The target was acyl carrier protein from Enterobacterales, a small, acidic protein. The site lay mainly along its first helix and the adjoining loops, with a contribution from a later helix. The binder was a 125-residue nanobody (VHH).

Target sequence: MKTPQLADIIALLAETGDQDDSLQAELTVEDADKSLEELGFDSLALFNFAIMVEKEFGVHLSFDDLMNYRTISSLSDAIQHLFINRSEG

Starting nanobody: QVQLQESGGGLVQAGGSLRLSCAASGRTRGIVLMGWFRQAPGKEREFVATINRVDNGIYYTDSVKGRFTISRDNAKNTVYLQMNSLKPDDTAVYYCAAARLSLGGYSNPESYDYWGQGTQVTVSS

In silico complex, binder last:
Amino acid sequence: MKTPQLADIIALLAETGDQDDSLQAELTVEDADKSLEELGFDSLALFNFAIMVEKEFGVHLSFDDLMNYRTISSLSDAIQHLFINRSEG
Amino acid sequence: QVQLQESGGGLVQAGGSLRLSCAASGRTRGIVLMGWFRQAPGKEREFVATINRVDNGIYYTDSVKGRFTISRDNAKNTVYLQMNSLKPDDTAVYYCAAARLSLGGYSNPESYDYWGQGTQVTVSS
């Protein structure tokens, strides 16, 4: 089982915005250091993202995690760290 | 959901060229990999080429390197496979495939969630 890569995390985040045409249509690694707020993600989008992360990677993102990690790159690093340290279900 | 539509297959003489297209429609924002597999009669489906849409990484199987080029059109959700210097051994049904995640590896057909119906490529001697 491989650790989630930055590209996978970006794609999940973009999938969160599939029903909201106001969000950037295509996210790439060039967006990694932009803030989630600049990219148009609100609290609802980020909670939906956290649900998808748990579903796909078995990683729980807490409210505090979402408040602390405000760029794609920092959020990705946190998810990767949590994945490496997760309990097998 | 994501639908994939291939086009551009056909009959060509050895040494010739074909360009395959794969148009993706539906909920495509979450797609990481788009690429091509092929299956000759009596053989398993084999990896040909793929592109990572998020980081622009490009990967080929060894037997097509230097002859085939994968590319994408950013505006059209379309991936192309330019096939040059075609050989009879390239004869196969070519399938477009897309993956939501890269975790299973780019060359593993089981990593791909969506598949087109395939387009026949026949290379005559």

Numbering is sequential along each chain and does not follow an antibody scheme. All structures and binding effects here were model predictions, so experiments might show something different.

At the start, the nanobody's CDR1 lay against target Asp18, CDR2 against target Ala7 and Thr28, and CDR3 across target Asp8, Glu15, Glu56 and Phe57. Each mutant was built on the best design so far, called the current lead.

## Mutant 1: L101S

Binder Leu101, in CDR3, rested against target Asp8, Glu56 and Phe57. By the prediction, L101S left the nanobody binding far less tightly, and it was dropped. The mutant could not be placed reliably on the target. Small, polar serine probably failed to replace leucine's hydrophobic contact with the target's phenylalanine ring.

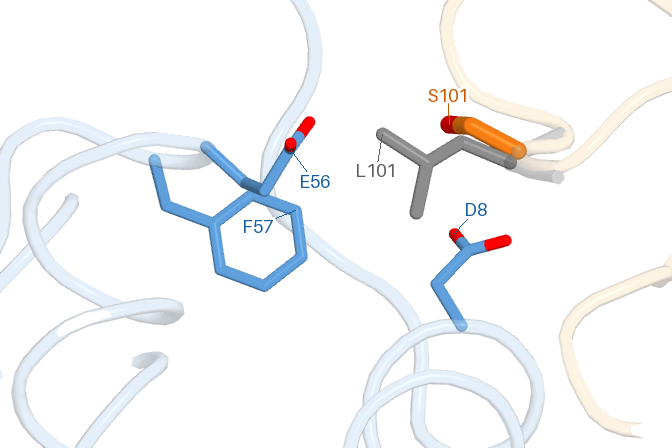
L101S beside target Asp8, Glu56 and Phe57, with the old side chain gray, the new one orange and target residues blue. Here and below, any dashes link polar atoms that lie close in one sampled model; only those that persist from model to model count as bonds in the text.

## Mutant 2: S102P

Binder Ser102, also in CDR3, hydrogen-bonded to target Asp8 through both backbone and side chain. The nanobody bearing S102P was predicted to engage the target far less tightly than the current lead. No dependable binding geometry emerged. Proline has neither a backbone NH nor a hydroxyl to offer a carboxylate, and its ring may also have distorted the loop.

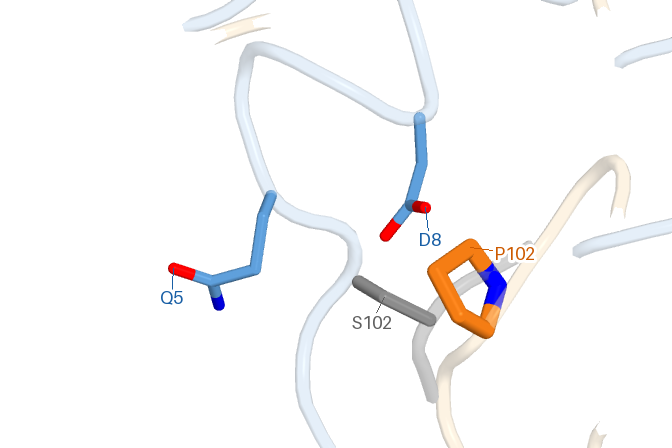
S102P overlaid on the earlier design's pose, near target Gln5 and Asp8.

## Mutant 3: N56G

Binder Asn56, in CDR2, had no lasting contact with the target. With N56G engineered in, the nanobody was modelled as a tighter partner, and it became the current lead. Gly56 made no consistent contact either, so the contacts did not explain the gain. Glycine may have let the loop turn with less strain.

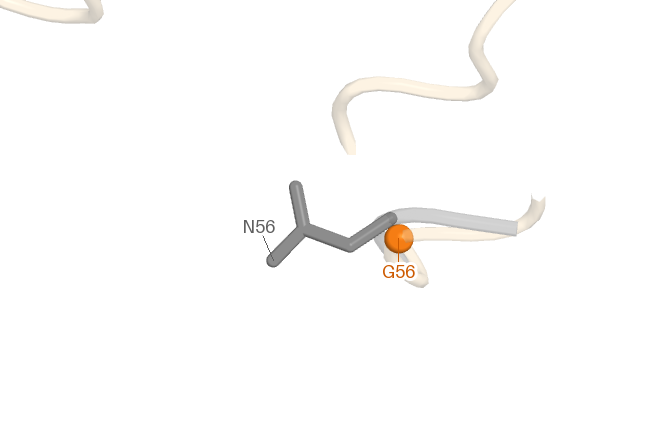
N56G, with no target residue close enough to be drawn.

## Mutant 4: G30N

Binder Gly30, in CDR1, only grazed target Ala11 and Glu15. G30N appeared to impair predicted binding and was not kept.

Asn30 packed against target Glu15 and hydrogen-bonded to it, and binder Leu101 reached target Leu12, but binder Arg29 lost target Ala14 and Gly17. Fitting a side chain this close to the helix may have cost more than the new hydrogen bond returned.

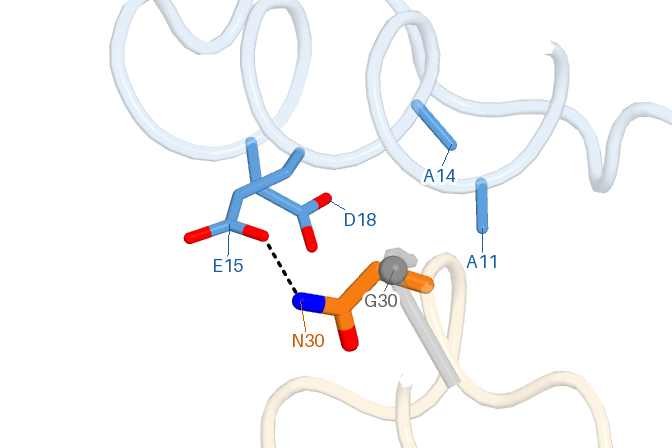
G30N beside target Ala11, Ala14, Glu15 and Asp18.

## Mutant 5: D55N

Binder Asp55, in CDR2, made only glancing contact with target Ala7 and Val29. Bearing D55N, the nanobody bound with about the same computed strength, so the current lead stayed. Asn55 was equally peripheral, while binder Leu103 picked up target Met1. The negative charge itself seemed to matter little.

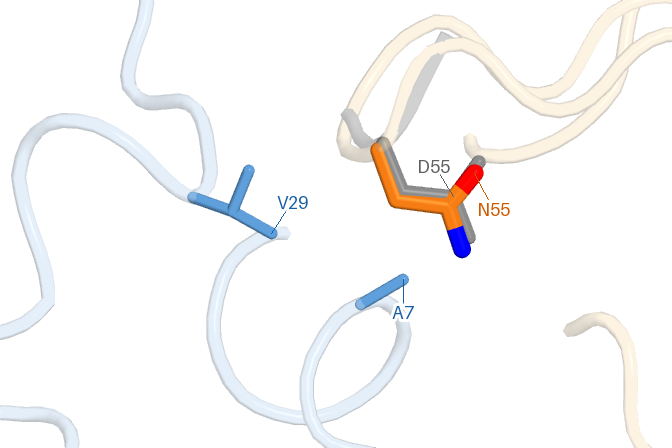
D55N near target Ala7 and Val29.

## Mutant 6: R27F

Binder Arg27, in CDR1, lay against target Asp18 and Gln19. Against the current lead, R27F was predicted to be roughly equivalent, and it was not adopted.

Phe27 leaned on target Glu15 and Gln19, and binder Leu103 gained target Met1. Binder Arg29 lost target Ala14 and Gly17, as it had with G30N, which suggested that this loss alone need not be costly.

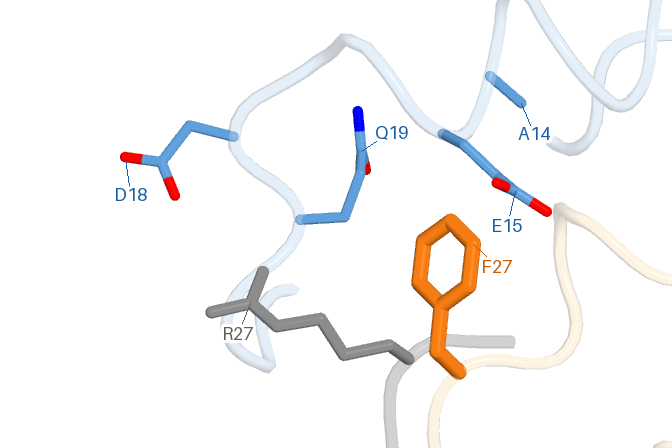
R27F with target Ala14, Glu15, Asp18 and Gln19.

## Mutant 7: V32L

Binder Val32, in CDR1, touched target Ala7. In the model, V32L left the nanobody binding more tightly, and it joined N56G in the current lead.

Leu32 covered target Ala7, Asp8 and Ala11. Alanines leave a low, nonpolar patch on a helix, and the longer side chain probably filled it better. That apparently outweighed the loss of packing between binder Arg53 and target Glu26, and between binder Leu103 and target Lys2.

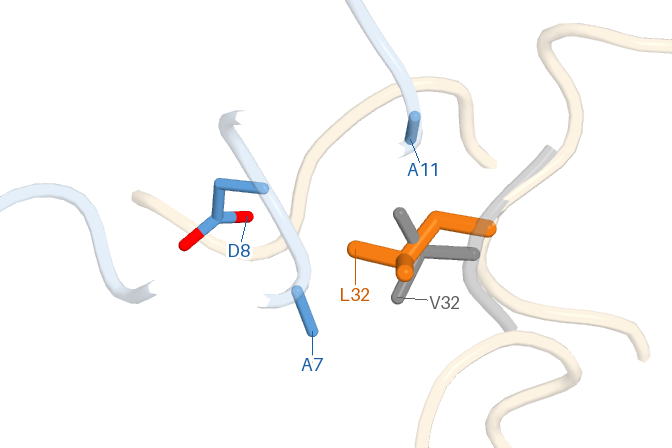
V32L against target Ala7, Asp8 and Ala11.

## Mutant 8: L101R

Binder Leu101 sat against two acidic target residues, Asp8 and Glu56, as well as Phe57. The nanobody bearing L101R was predicted to engage the target far less tightly than the current lead.

Arg101 formed salt bridges with target Glu15 and Glu56 and touched Asp8, Ala11 and Leu12, but it left Phe57. Those charge pairs probably could not repay the lost hydrophobic contact and the cost of stripping water from arginine.

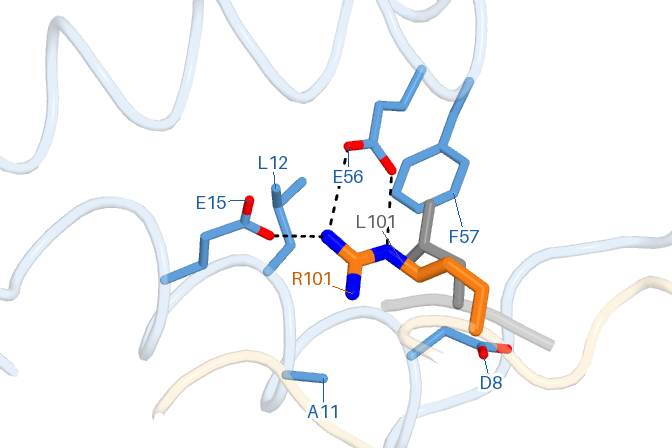
L101R among target Asp8, Leu12, Glu15, Glu56 and Phe57.

## Mutant 9: L101K

Here lysine replaced the same CDR3 leucine beside target Asp8, Glu56 and Phe57. With L101K built in, the nanobody was modelled as a much looser partner.

Lys101 made only a salt bridge to target Glu56, while binder Arg100 lost its own bridge to that residue and binder Arg27 slipped off target Gln19. The lysine seemed to compete with its neighbour for an acid already in use, while giving up leucine's packing.

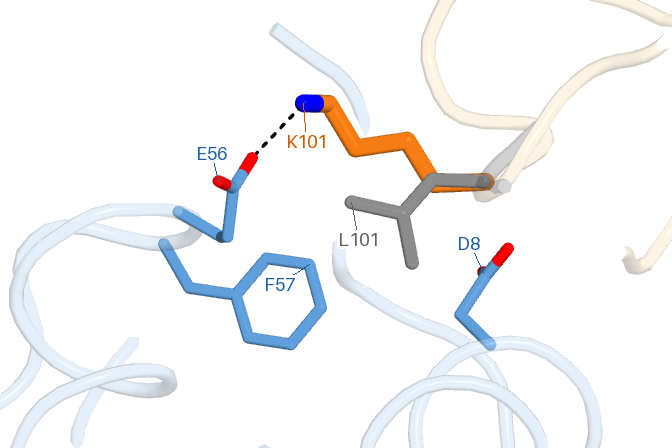
L101K beside target Asp8, Glu56 and Phe57.

## Mutant 10: R29Y+Y106E+S111G

Binder Arg29, in CDR1, touched target Ala14, Asp18 and Ala25, formed a salt bridge with Asp18, and hydrogen-bonded to the backbone of Gly17 and Asp20. Binder Tyr106 and Ser111, in CDR3, had no persistent contacts. R29Y+Y106E+S111G appeared to improve predicted binding, and all three mutations were carried forward.

Tyr29 spread over target Ala14, Asp18 and the loop from Leu23 to Glu26. It hydrogen-bonded to the backbone of target Gln24 and, through its own backbone, to Asp18. Binder Glu106 just brushed target Lys2, and binder Gly111 stayed clear.

Elsewhere, binder Arg27 gained a salt bridge to target Asp21, binder Thr28 a backbone hydrogen bond to target Asp18, and binder Arg53 packing against target Glu26. The tyrosine's ring and hydroxyl looked well suited to this loop, but no mutation was tested alone, so none could take the credit.

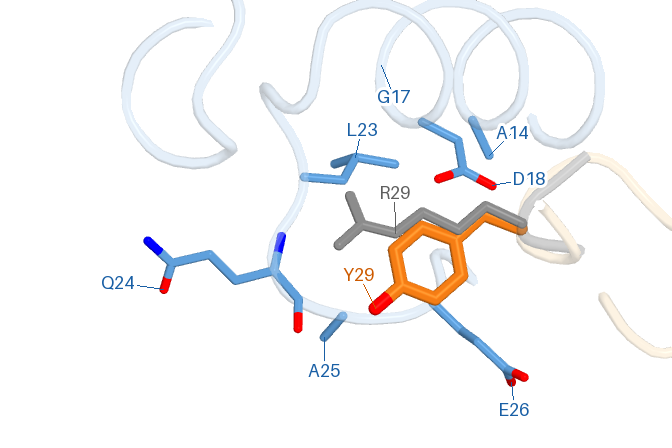
R29Y with target Ala14, Gly17, Asp18 and Leu23 through Glu26.

## Mutant 11: D55R

Binder Asp55 still only skimmed target Ala7 and Val29. Bearing D55R, the nanobody was predicted to bind far less strongly.

Arg55 found no acidic partner. Over in CDR1, binder Tyr29 gained target Glu15, but binder Arg27 lost its packing and hydrogen bond with target Asp18 and its salt bridge to Asp21. Since asparagine had been tolerated, arginine's bulk or positive charge was a likelier cause than removal of the acid.

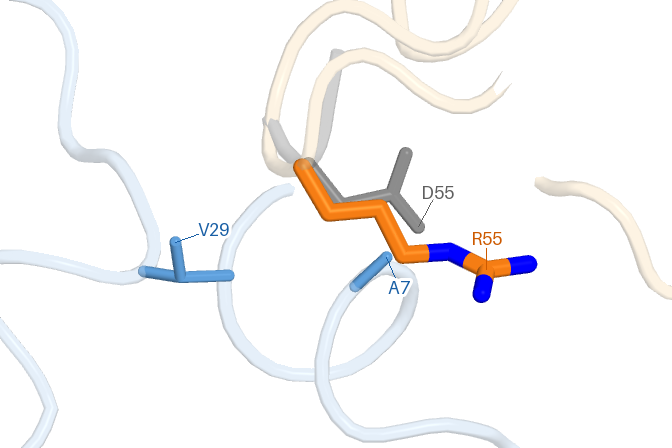
D55R near target Ala7 and Val29.

## Mutant 12: N52M

Binder Asn52, in CDR2, scarcely reached target Ala7. Against the current lead, N52M was computed to be far weaker.

Met52 added no real contact. Binder Leu103 gained a main-chain hydrogen bond with target Lys2, while binder Arg27 lost the same contacts as with D55R. The local contacts gave no explanation, though the small, polar asparagine may have supported the shape of CDR2.

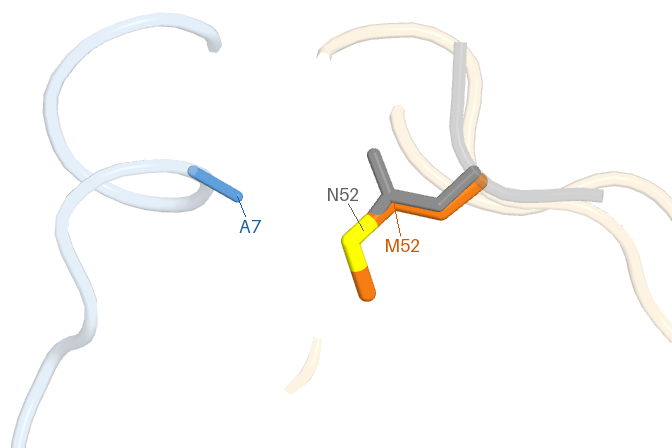
N52M next to target Ala7.

## Mutant 13: V54M

Binder Val54, in CDR2, nestled against target Ala7, Ile10 and Thr28, and its backbone hydrogen-bonded to that of target Val29. By the prediction, V54M left the nanobody binding far less tightly.

Met54 kept the packing partners and added target Ala11, but the backbone bond disappeared. The longer side chain probably propped the two chains apart at a spot sized for valine.

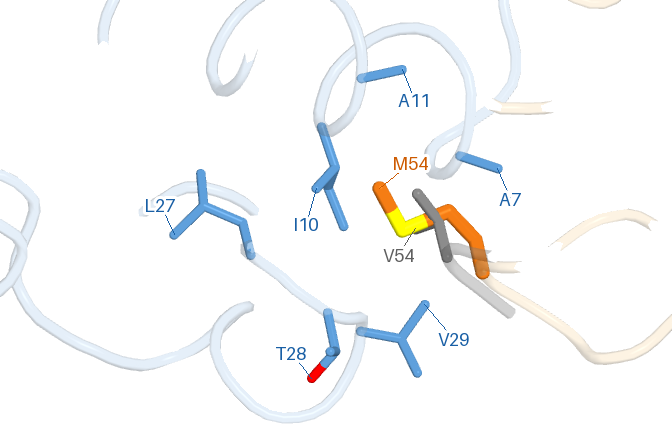
V54M among target Ala7, Ile10, Ala11, Thr28 and Val29.

## Mutant 14: T28H+G30Y+D55F

The backbone of binder Thr28, in CDR1, hydrogen-bonded to target Asp18. Binder Gly30 lightly touched the target helix between Ala11 and Asp18, and binder Asp55 grazed target Ala7 and Val29. The nanobody bearing T28H+G30Y+D55F was predicted to engage the target far less tightly than the current lead.

No reliable complex was obtained. Tyrosine in place of glycine could have crowded the helix, but the effects of the three new rings could not be separated.

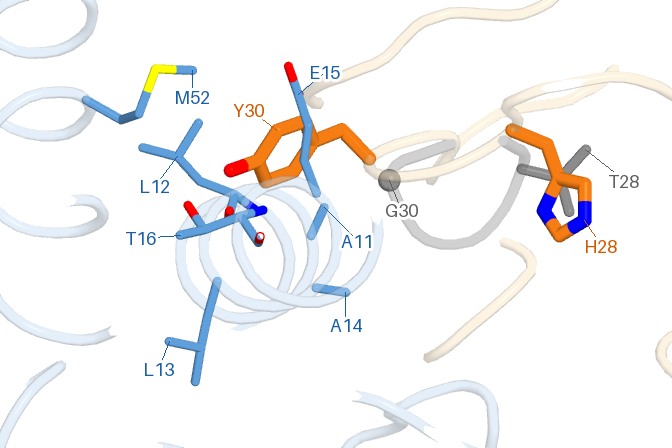
G30Y and T28H overlaid on the earlier design's pose, with target Ala11 through Thr16 and Met52.

## Mutant 15: T28F

Binder Thr28 held target Asp18 only through its backbone. With T28F engineered in, the nanobody was modelled as a looser partner.

Phe28 hardly met target Asp18. Binder Tyr29 also lost its backbone bond to that residue, and binder Arg27 lost its salt bridges to target Asp18 and Asp21. Threonine probably helped hold this whole stretch of CDR1 in position.

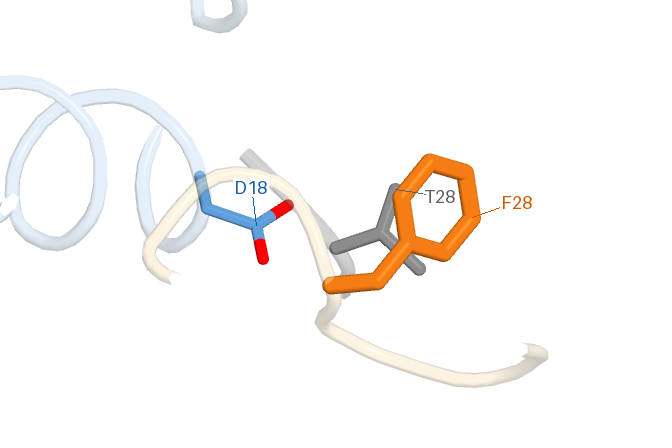
T28F beside target Asp18.

## Mutant 16: R27L+V54T+L101Y

Binder Arg27 engaged target Asp18, Gln19 and Asp21; binder Val54 met target Ala7, Ile10, Thr28 and Val29; and binder Leu101 met target Asp8, Glu56 and Phe57. R27L+V54T+L101Y appeared to impair predicted binding severely.

The mutant's placement was too uncertain to read contacts from. It removed a charge from CDR1 and added hydroxyls at packing positions in CDR2 and CDR3, any of which might have contributed.

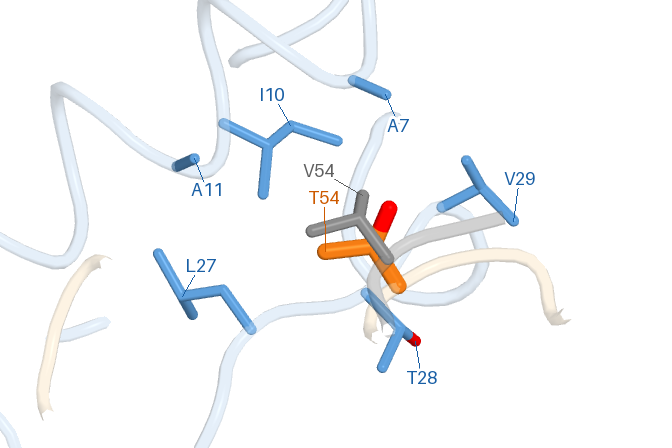
V54T overlaid on the earlier design's pose, near target Ala7, Ile10, Thr28 and Val29.

## Mutant 17: R27Q+Y29R+N52F

Binder Arg27 paired with target Asp18 and Asp21, binder Tyr29 covered target Ala14, Asp18 and Leu23 to Glu26, and binder Asn52 grazed target Ala7. Bearing R27Q+Y29R+N52F, the nanobody was predicted to bind far less strongly.

Gln27 made no stable contact, and Arg29 touched only target Asp18. Binder Thr28 lost its hydrogen bond, and binder Arg53 lost its packing against target Glu26 and its bond to the Leu27 backbone. Binder Phe52 did pack against target Ala7, and binder Leu103 bonded to the backbone of target Lys2, but these gains probably could not offset the losses in CDR1.

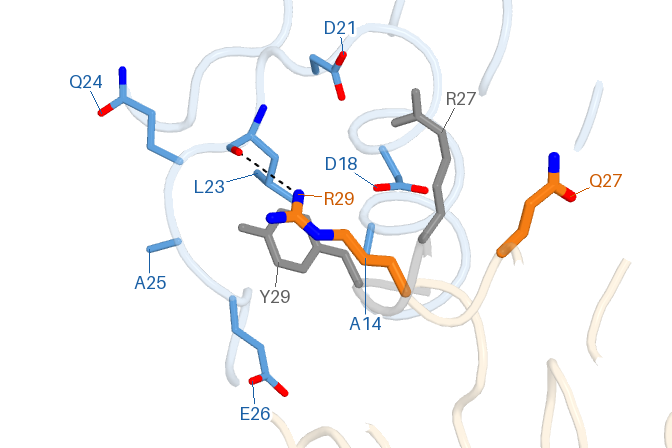
Y29R and R27Q with target Ala14, Asp18, Asp21 and Leu23 through Glu26.

## Mutant 18: L101F

Binder Leu101 still rested on target Asp8, Glu56 and Phe57. Against the current lead, L101F was computed to be about equivalent, so leucine stayed.

Phe101 kept those partners and added target Leu12. Binder Leu103 gained target Asp8, while binder Ser102 lost a backbone bond to target Lys2. Set beside serine, arginine and lysine, this suggested that the position needed a sizeable hydrophobic group against target Phe57.

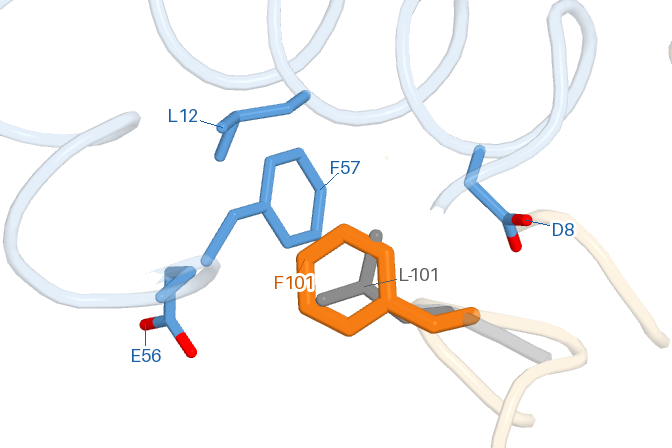
L101F among target Asp8, Leu12, Glu56 and Phe57.

## Mutant 19: Y29R+G30S+S102L

Binder Tyr29 spanned the target's first helix and the following loop, binder Gly30 skimmed that helix, and binder Ser102 hydrogen-bonded to target Lys2 and Asp8. In the model, Y29R+G30S+S102L left the nanobody binding far less tightly.

Arg29 reached only target Asp18 and the Ala25 backbone, and binder Ser30 touched target Glu15. Binder Leu102 lay against target Gln5 and Asp8, keeping only its backbone hydrogen bond to Asp8. Binder Arg27 lost target Asp21 and part of its hold on Asp18. Losses in both loops probably added up.

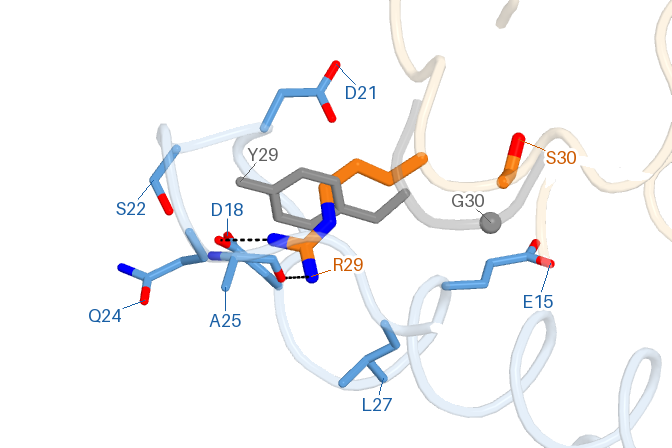
Y29R and G30S with target Glu15, Asp18, Asp21, Gln24 and Ala25.

## The final design and what the target wants

The best design was mutant 10, which carried N56G+V32L+R29Y+Y106E+S111G. It was predicted to bind far better than the starting nanobody, with a confidently modelled interface.

Final nanobody: QVQLQESGGGLVQAGGSLRLSCAASGRTYGILLMGWFRQAPGKEREFVATINRVDGGIYYTDSVKGRFTISRDNAKNTVYLQMNSLKPDDTAVYYCAAARLSLGGESNPEGYDYWGQGTQVTVSS

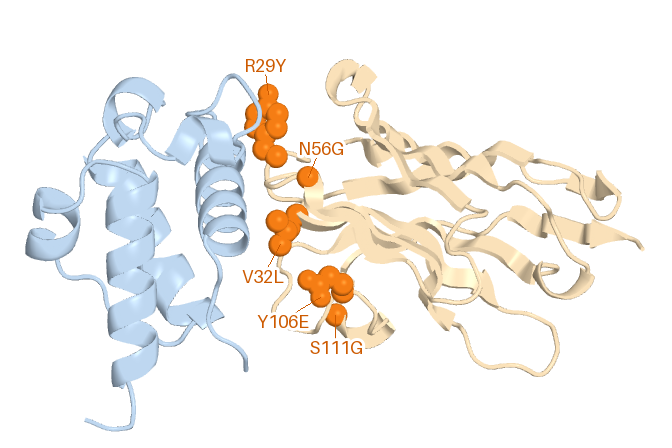
The final complex, with the target pale blue, the binder pale orange and side chains that differ from the start as orange spheres.

In CDR1, the predictions favored Arg27, Thr28 and Tyr29 gathered around target Asp18, with the tyrosine stretching across the adjacent loop, although it arrived together with two other mutations. They also favored glycine at binder position 30 and leucine at 32, over target Ala7 and Ala11.

In CDR2, they favored a compact Val54 that allowed backbone pairing with target Val29, along with Asn52, aspartate or asparagine at 55, and Gly56. In CDR3, they favored leucine or phenylalanine at 101 against target Phe57, and a hydrogen-bonding Ser102 facing target Asp8. Binder Leu103 added packing on target Met1 and Phe57. Binder Arg53 and Arg72 formed salt bridges with target Glu26, and binder Arg100 with target Glu15 and Glu56.

Acidic as the target was, the predictions went against adding positive charge at binder positions 55 and 101. They also went against serine at 101, proline at 102, and the larger side chains tried at 28, 30, 52 and 54. New contacts were not enough when they came at the expense of backbone hydrogen bonds or hydrophobic packing.